Scientist: The target is a DUF4253 domain-containing protein from Cyanophyceae: MIQNRQFEAEIIKLMADYGCYPLWWVSPDKVGDIDPESLPLIPETISRLEKWTEVYDATLNWQDPANSPELSPEAEAAFEKEGISLWKQLQTELAPNYQVVYFSESLGKVLSDPSEL

The starting binder is a nanobody: QVQLQESGGGLVQPGGSLRLSCAASGFTDDTLIMSWVRQAPGEGREWVSYIGYHGSFTYYADSVKGRFTIARDNVKNTLYLLMDSLKSDDTAVYYCARLLRRGGGSSNDGLEIVWGQGTQVTVSS

A model of the two together, with the target as the first chain:
């Protein structure tokens, strides 16, 4: 029996976290972060995701986490700007099989549609 | 509430090996980075190693590179430290730690760290 997969789009969240891939399952059947290489993404997008994760990881002092550095307001804005750009790119590349939501650090919440900005 | 319990410490001769385990219990929806931290008598804490959720994302302090291996089993919620080529300088209480992500506003709202109770490793000739 073959089901129509257009109505079964899986939900992926773009969210940075320390020592993790920045893509996460949201659906009730799956948990954890997602290796970007396992998704139908172009190499440039995968490289951008890696670089974005590196910026986030740089906010952890690996030798002394209690004294982790703060991002300047300018660095925070740049991180959010790249995050939103990646979000839109992921939506384009992963449609229609995946729906992509975005965790906004500056707003402290998950956004489902870039029009919410 | 996350609880961490270490085991596997003991007395070993220089050049020997030990495997430490850290069992995690309580809330399990945190998939954050985990770490091993050690503290020798009269010294500060040294962050020995980190591992991310997938296990391919790892860091080691220079003092242990090539000798220690961090691993995790996400099915069992268990963190491991495989220690080889042990030296007297490795004598310490070893703690596992879980770093919790803090969201909202600025990424600078501080990290929350959950600590285990520790396990003693003694390397003596």
């Amino acid at each position: 029996m073959i089901q129509n997969r257009q109505f079964e789009a899986e939900i992926i969240k773009l969210m940075a976290d320390y020592g993790c891939y920045p893509l996460w399952w949201v659906s009730p059947d799956k948990v954890g972060d997602i290796d970007p290489e396992s998704l139908p993404l172009i190499p440039e997008t995968i490289s951008r995701l890696e670089k974005w994760t590196e910026v986030y990881d740089a906010t952890l002092n690996w030798q002394d986490p209690a004294n982790s550095p703060e991002l300047s307001p300018e660095a925070e804005a740049a991180f959010e700007k790249e995050g939103i750009s990646l979000w839109k790119q992921l939506q384009t590349e992963l449609a229609p099989n995946y729906q992509v939501v975005y965790f906004s650090e500056s707003l402290g919440k998950v956004l489902s549609d870039p029009s919410e900005l | 509430q996350v609880q961490l319990q270490e085991s596997g410490g003991g007395l070993v001769q220089p050049g020997g090996s030990l495997r430490l385990s850290c069992a995690a219990s309580g809330f399990t929806d945190d998939t954050l980075i985990m770490s091993w931290v050690r503290q020798a008598p009269g010294e500060g804490r040294e962050w020995v190693s980190y591992i991310g959720y997938h296990g391919s994302f790892t860091y080691y302090a220079d003092s242990v590179k090539g000798r220690f291996t961090i691993a995790r089993d996400n099915v069992k919620n268990t963190l491991y430290l495989l220690m080889d080529s042990l030296k007297s300088d490795d004598t310490a209480v070893y703690y596992c730690a879980r770093l919790l992500r803090r969201g909202g506003g600025s990424s600078n709202d501080g990290l929350e760290i959950v600590w285990g109770q520790g396990t003693q490793v003694t390397v003596s000739s």

Colleague: The structures and binding changes here are all computed, not measured in the lab.

Scientist: Numbering each chain sequentially, the first candidate carries L99Y and G104T in the binder's CDR3. Leu99 rests against target Leu60 and Pro65, while Gly104 grazes target Phe103 and Glu105. What is the net effect on binding?

Colleague: A predicted net loss, so the starting binder remains the parent sequence. No reliable pose emerges. Tyrosine may be too bulky for the leucine's place, but either substitution could be responsible.

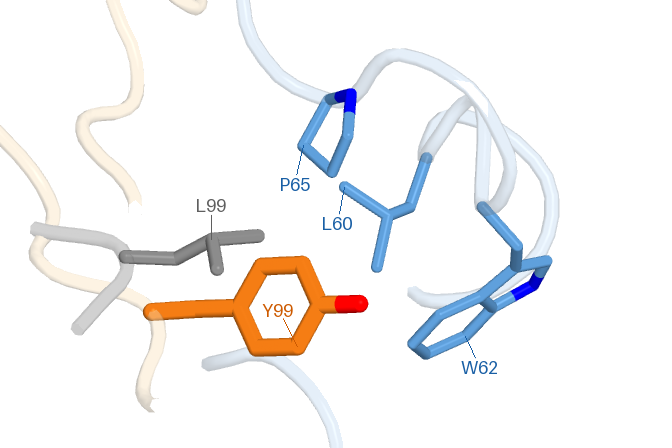
L99Y near target Leu60, Trp62 and Pro65, with the old side chain gray, the new one orange and target residues blue. Throughout, dashed lines are the polar contacts of just the one model drawn; the text goes by what most predictions agree on, which may be fewer bonds.

Scientist: Next, G104T comes with R101Q. In CDR3, Arg101 contacts target Met15, Asp17 and Phe103, hydrogen-bonds to Ala16's backbone and forms a salt bridge with Glu105. Is the pair enhancing, neutral or detrimental?

Colleague: Neutral in the prediction, so neither is kept. Gln101 retains the Met15 and Ala16 contacts but loses the salt bridge. Thr104 meets target Tyr56, Leu71 and Phe79 and hydrogen-bonds to Glu105, so gains and losses may cancel.

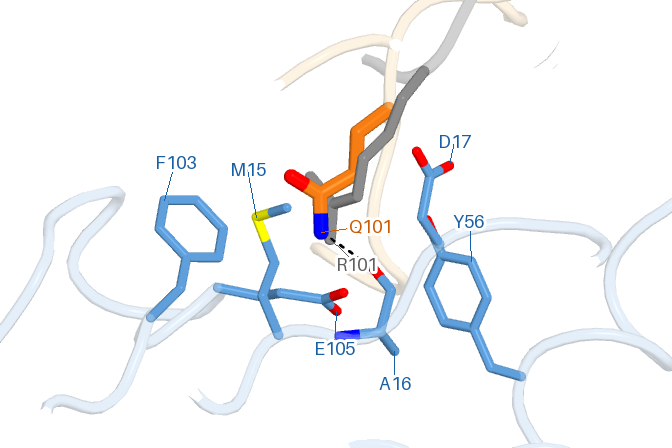
R101Q beside target Met15, Ala16, Asp17 and Glu105.

Scientist: Ser106 in CDR3 hydrogen-bonds to Glu76, on a target helix. Does S106N enhance binding?

Colleague: No, predicted binding is essentially unaltered, and serine stays. Asn106 makes no lasting target contact, which suggests that this hydrogen bond contributes little.

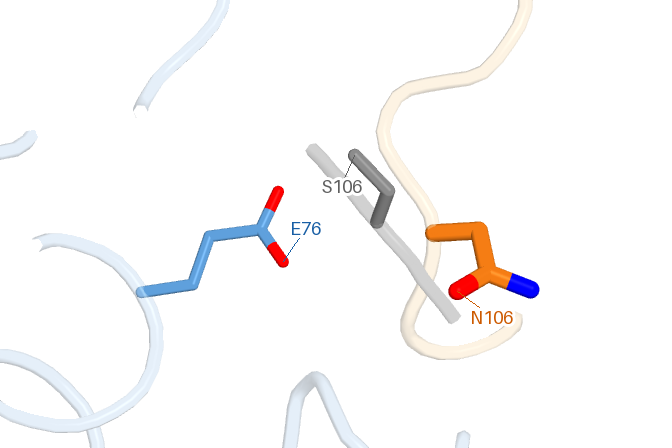
S106N with target Glu76.

Scientist: Consider T31I, Y53D and Y59T. Thr31 in CDR1 touches target Trp24; in CDR2, Tyr53 lies against target Gly32 and Asp33, and Tyr59 against target Trp62. Would this candidate bind any differently?

Colleague: Yes, it is expected to bind more weakly, and it is dropped. Its placement is too uncertain to read contacts from. An aspartate near target Asp33 could be repelled, though no substitution is isolated here.

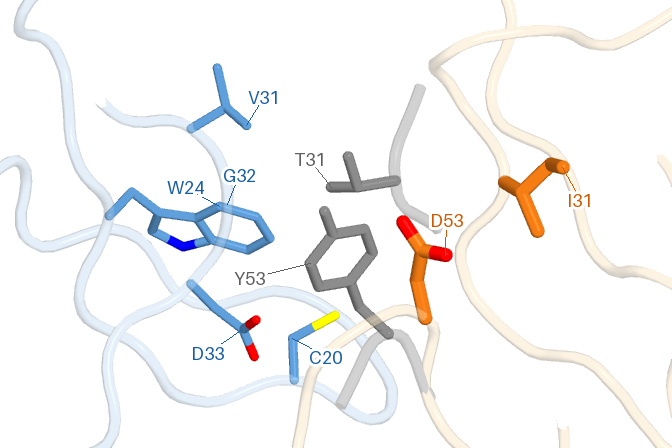
Y53D and T31I near target Trp24, Gly32 and Asp33.

Scientist: Tyr50 in CDR2 presses against target Trp62 and hydrogen-bonds to its backbone. Is it true that Y50V leaves binding unaffected?

Colleague: Yes, essentially unaffected as modelled, and the parent sequence stands. Val50 still touches Trp62 without the hydrogen bond, so nonpolar contact may suffice. Elsewhere, framework Trp47 gains contact with target Asp64, while binder Leu99 and Arg101 lose target Leu60 and Phe103, respectively.

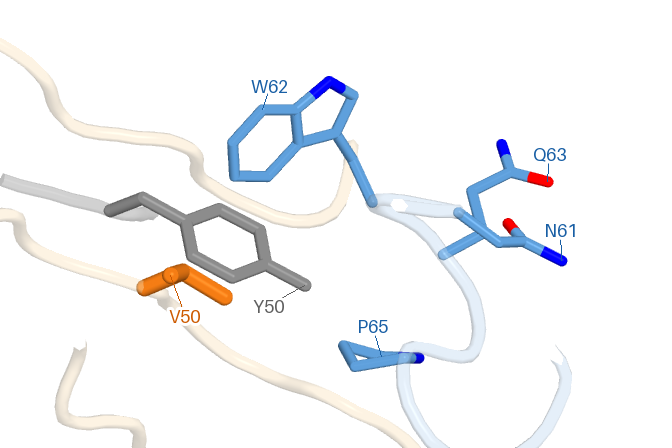
Y50V beside target Asn61, Trp62, Gln63 and Pro65.

Scientist: Ile33 in CDR1 sits against target Tyr18 and Trp62. What is the net effect of I33L?

Colleague: A computed net gain, making this the parent sequence. Leu33 touches the same aromatic residues. Binder Leu32 gains target Cys20 and Trp24, while binder Arg101 leaves target Met15, Ala16 and Asp17. Leucine branches farther from the backbone and may fit the rings better, though the contacts alone don't settle it.

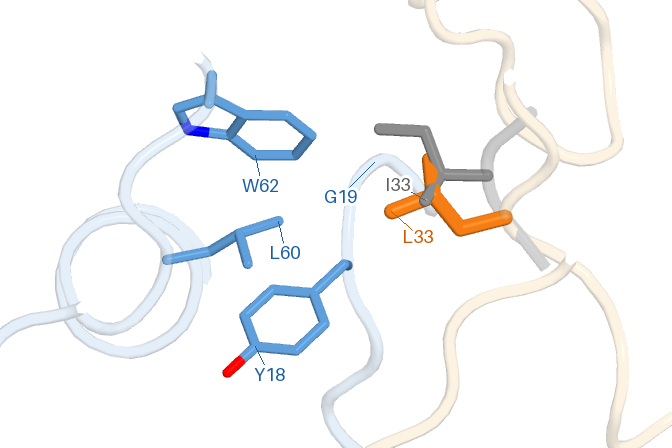
I33L with target Tyr18, Gly19, Leu60 and Trp62.

Scientist: Now take L33Q, F57M and G105K. Leu33 has those aromatic neighbors, CDR2's Phe57 contacts target Gly19 and Trp62, and CDR3's Gly105 shares a backbone hydrogen bond with target Glu105. How would you classify the effect?

Colleague: Strongly detrimental in the prediction, with no dependable pose, so none is kept. Putting a polar amide against aromatic rings while removing a neighboring phenyl ring plausibly disrupts the packing around Trp62. The lysine could also contribute.

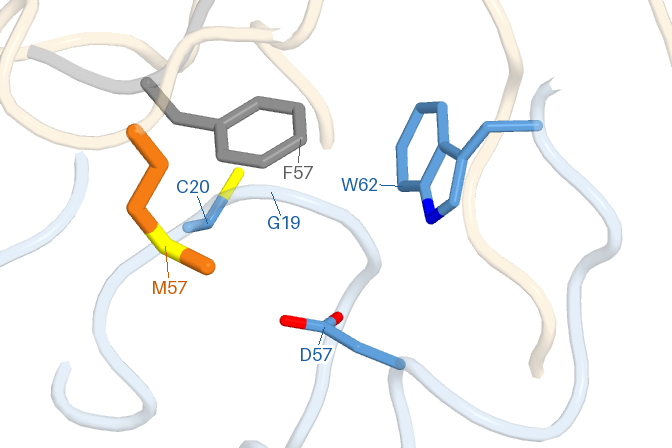
F57M near target Gly19, Cys20 and Trp62.

Scientist: Does combining D29E, Y53F and S106T enhance binding? Asp29 in CDR1 has no stable partner on the target, binder Tyr53 touches target Gly32, and binder Ser106 now only brushes target Glu76.

Colleague: No, computed binding is about the same, and the parent sequence stays. Glu29 remains unengaged and Phe53 keeps Gly32. Thr106 reaches target Tyr56, Thr59 and Leu71 and hydrogen-bonds to Glu76. Binder Asn108 gains a hydrogen bond to target Glu70, but binder His54 loses its bond to target Asp33's backbone, perhaps offsetting the additions.

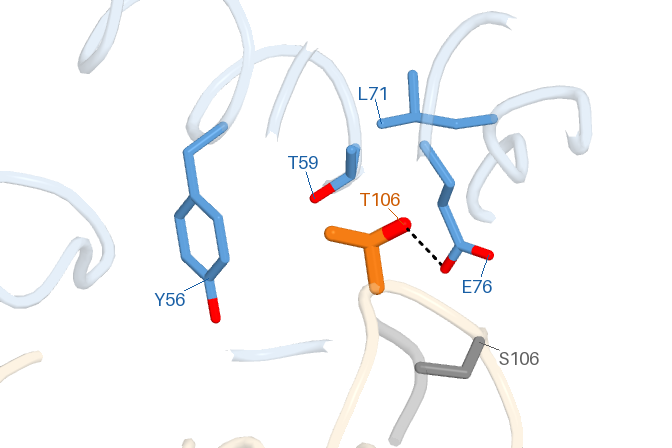
S106T with target Tyr56, Thr59, Leu71 and Glu76, the old binder overlaid on the new pose.

Scientist: Binder Tyr59 contacts target Trp62 and hydrogen-bonds to Gln63, while binder Gly105 has its backbone bond to target Glu105. Would Y59I with G105L bind any differently?

Colleague: Yes, far more strongly by prediction, and this becomes the parent sequence. Ile59 keeps the Trp62 contact. Leu105 nestles among target Tyr56, Leu71, Glu76 and Phe79, and its backbone hydrogen-bonds to Glu76 and to Leu71's backbone. Binder Tyr53 also picks up target Trp24. Leucine probably covers a largely hydrophobic patch that glycine cannot, though this pair doesn't separate the contributions.

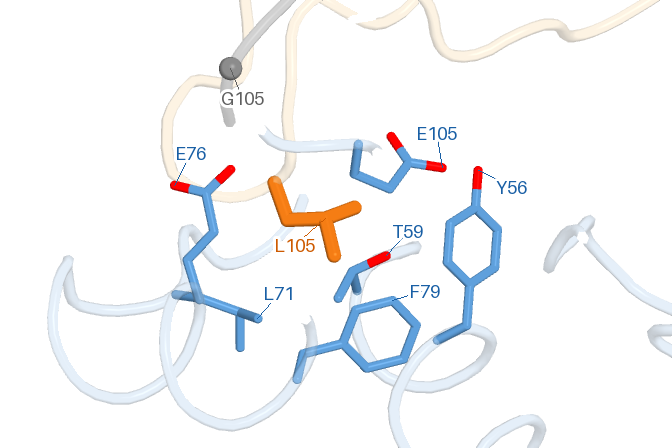
G105L with target Tyr56, Leu71, Glu76 and Phe79, the old binder overlaid on the new pose.

Scientist: Is it true that T31R, F57N and R101S leave binding unaffected? Binder Thr31 grazes target Asp17, Phe57 lies against target Gly19 and Trp62, and Arg101 now hydrogen-bonds to target Tyr18 and Thr59's backbone.

Colleague: No, predicted binding drops sharply, so they are discarded. Arg31 reaches target Met15, Ala16, Asp17 and Tyr56 and forms a salt bridge with Glu105. However, Asn57 holds Gly19 without Trp62, and Ser101 disengages. The new contacts apparently cannot make up for those lost.

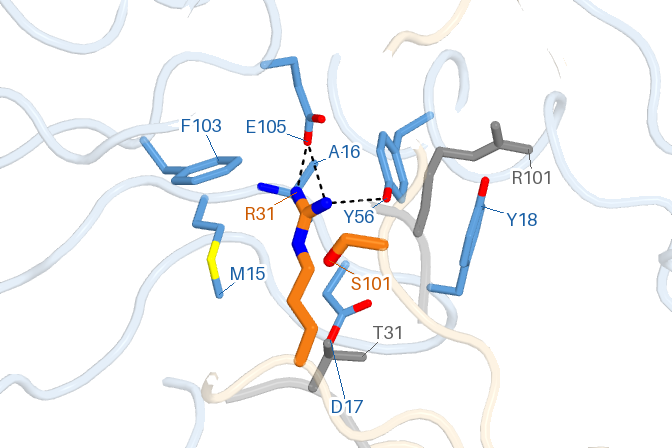
T31R and R101S near target Met15, Asp17, Tyr18 and Glu105.

Scientist: What is the net effect of Y53W, L105K and S106L? Binder Tyr53 touches target Trp24 and Gly32, Leu105 occupies the patch around target Tyr56, and Ser106 hydrogen-bonds to target Glu76.

Colleague: A net loss in modelled binding, leaving the parent sequence in place. Trp53 keeps the same partners, but Lys105 leaves the patch and only skims target Glu105. Leu106 meets target Tyr56, Leu71 and Glu76, perhaps partly standing in for the missing leucine.

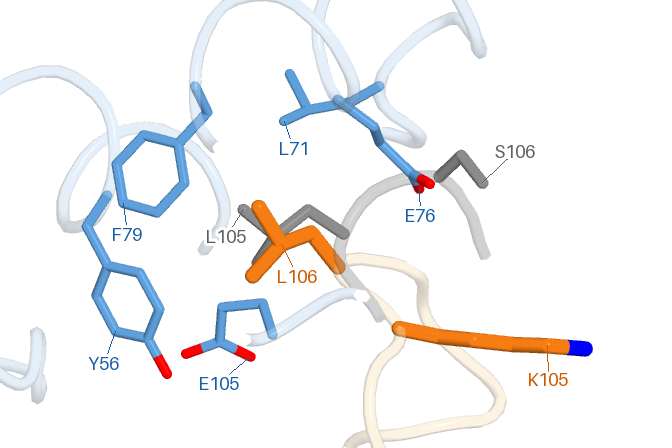
L105K and S106L with target Tyr56, Leu71, Glu76 and Glu105, the old binder overlaid on the new pose.

Scientist: Take L33I with S106P. Binder Leu33 contacts target Tyr18 and Trp62, and Ser106 bonds to target Glu76. Enhancing, neutral or detrimental?

Colleague: Highly detrimental to predicted affinity, so neither is kept. Ile33 retains its partners, while Pro106 contacts target Tyr18 and Thr59. Binder Arg101 loses its hydrogen bonds to those same residues, and binder Leu99 loses target Pro65. Isoleucine is already the less favored residue at 33, and proline's rigid backbone may additionally distort CDR3.

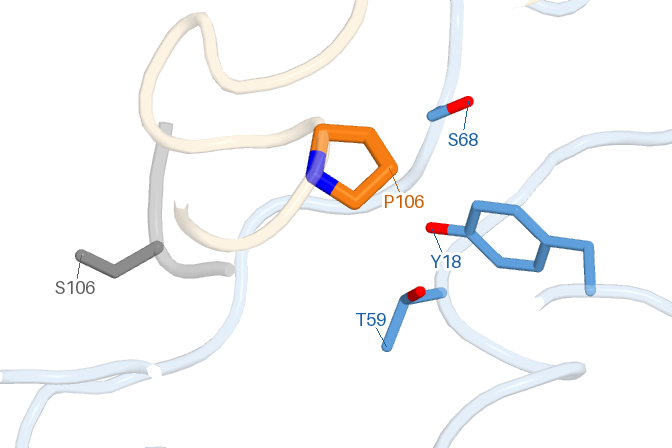
S106P with target Tyr18, Thr59 and Ser68, the old binder overlaid on the new pose.

Scientist: Does L105K alone enhance binding? It replaces the leucine lying against target Tyr56, Leu71, Glu76 and Phe79.

Colleague: No, it greatly reduces computed binding, and leucine stays. Lys105 only brushes target Glu105 and Gly108, and the pose shifts. Binder Arg101 trades target Tyr18 and Thr59 for Met15, Ala16 and Asp17. This isolates position 105 as important, probably because a charged side chain is costly to bury in that patch.

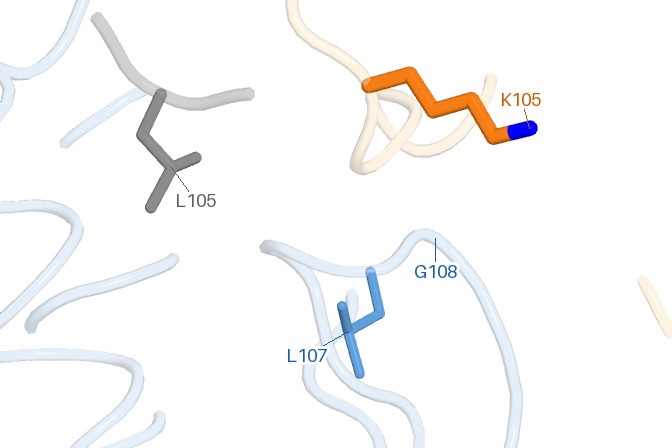
L105K with target Leu107 and Gly108, the old binder overlaid on the new pose.

Scientist: Would L33W, L105I and I113Y change binding? Binder Leu33 meets target Tyr18 and Trp62, Leu105 fills that patch, and CDR3's Ile113 lightly touches target Pro65.

Colleague: Yes, binding is expected to be far weaker, and the candidate is set aside. It has no trustworthy pose to explain why. Tryptophan might crowd the target's rings, or isoleucine might fit the patch poorly, but the substitutions can't be separated.

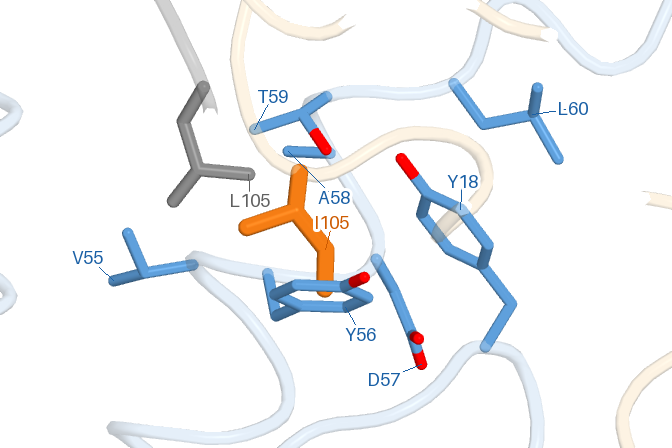
L105I with target Tyr18, Tyr56, Thr59 and Leu60, the variant overlaid on the earlier design's pose.

Scientist: Is it true that L32H, H54N and S106A leave binding unaffected? Leu32 in CDR1 now grazes target Asp17. His54 in CDR2 contacts target Cys20, Tyr21 and Asp33, hydrogen-bonding to the last, and binder Ser106 bonds to target Glu76.

Colleague: No, predicted binding rises, and this becomes the parent sequence. His32 hydrogen-bonds to Asp17 and rests against it and target Trp24. Asn54 preserves the Asp33 bond, and Ala106 still touches Glu76. Giving Asp17 a polar partner is a plausible reason, although the gain belongs to the combination.

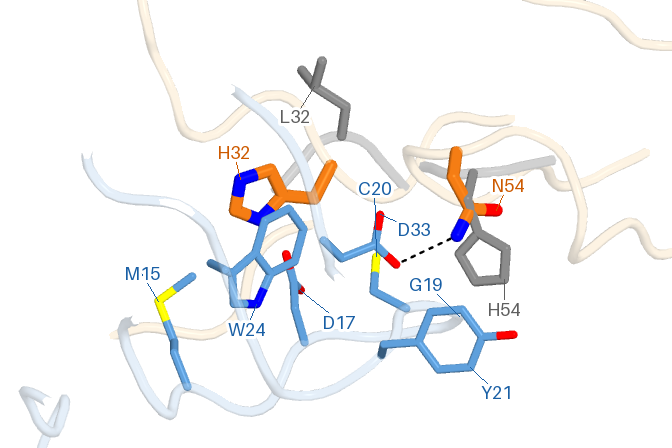
H54N and L32H near target Asp17, Tyr21, Trp24 and Asp33.

Scientist: What is the net effect of L33A, at the leucine contacting target Tyr18 and Trp62?

Colleague: A large predicted loss, so leucine is retained. Ala33 scarcely reaches Tyr18 and misses Trp62. Binder His32 loses target Trp24, and binder Tyr50 loses its hydrogen bond to Trp62's backbone. A methyl group likely leaves a gap that unsettles neighboring contacts.

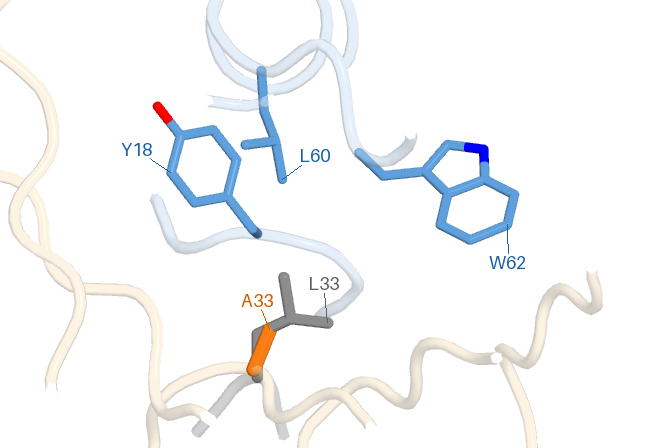
L33A with target Tyr18, Leu60 and Trp62.

Scientist: How would you classify Y53P, I59Y and N108P together? Binder Tyr53 contacts target Trp24 and Gly32, and Ile59 contacts target Trp62. Asn108 in CDR3 touches target Glu70 and hydrogen-bonds to it through its own backbone.

Colleague: Detrimental as modelled, so the parent sequence stands. Pro53 meets target Cys20 and Trp24, and Tyr59 exchanges Trp62 for a hydrogen bond to target Gln63. Pro108 touches Glu70 without the bond, consistent with proline lacking an amide hydrogen. Binder His32 also loses its bond to target Asp17, so the cost may be spread across the loops.

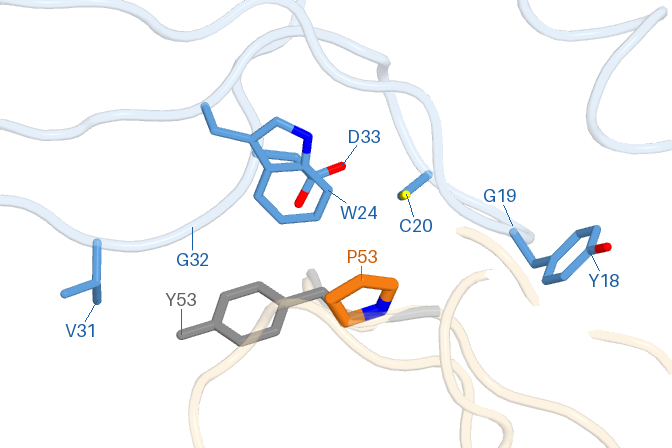
Y53P near target Cys20, Trp24 and Gly32.

Scientist: Which candidate is best overall?

Colleague: The one carrying L32H, I33L, H54N, Y59I, G105L and S106A. It has a confidently modelled interface and is predicted to bind far better than the start: QVQLQESGGGLVQPGGSLRLSCAASGFTDDTHLMSWVRQAPGEGREWVSYIGYNGSFTIYADSVKGRFTIARDNVKNTLYLLMDSLKSDDTAVYYCARLLRRGGLASNDGLEIVWGQGTQVTVSS

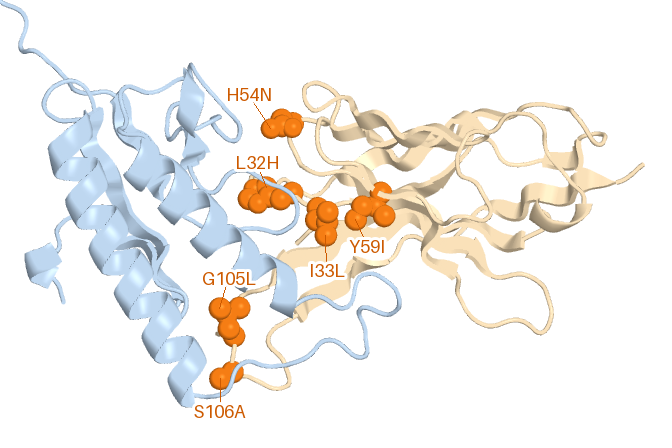
The whole final complex, with the target pale blue, the binder pale orange and side chains that differ from the start as orange spheres.

Scientist: What does this target want from a binder?

Colleague: The predictions favor well-fitted hydrophobic side chains in two places. Binder Leu33 lies against target Tyr18 and Trp62, where isoleucine does worse and alanine much worse. Binder Leu105 covers target Tyr56, Thr59, Leu71 and Phe79, with backbone hydrogen bonds alongside.

The supporting positions are less well isolated. Nonpolar binder residues Phe57 and Ile59 flank target Trp62, while binder Leu99 and Leu111 cover target Leu60 and Pro65. An aromatic ring at binder position 53 appears to suit target Trp24 and Gly32. Hydrogen-bonding side chains at binder positions 32, 54 and 101 serve target Asp17, Asp33 and Tyr18, respectively. Binder position 50 tolerates valine, and 106 accepts several small residues.

The predictions argue against shrinking Leu33 or placing lysine at 105. Less certainly, they disfavor polar or very bulky residues at 33, an acid at 53, losing the ring at 57, and prolines in the contacting loops.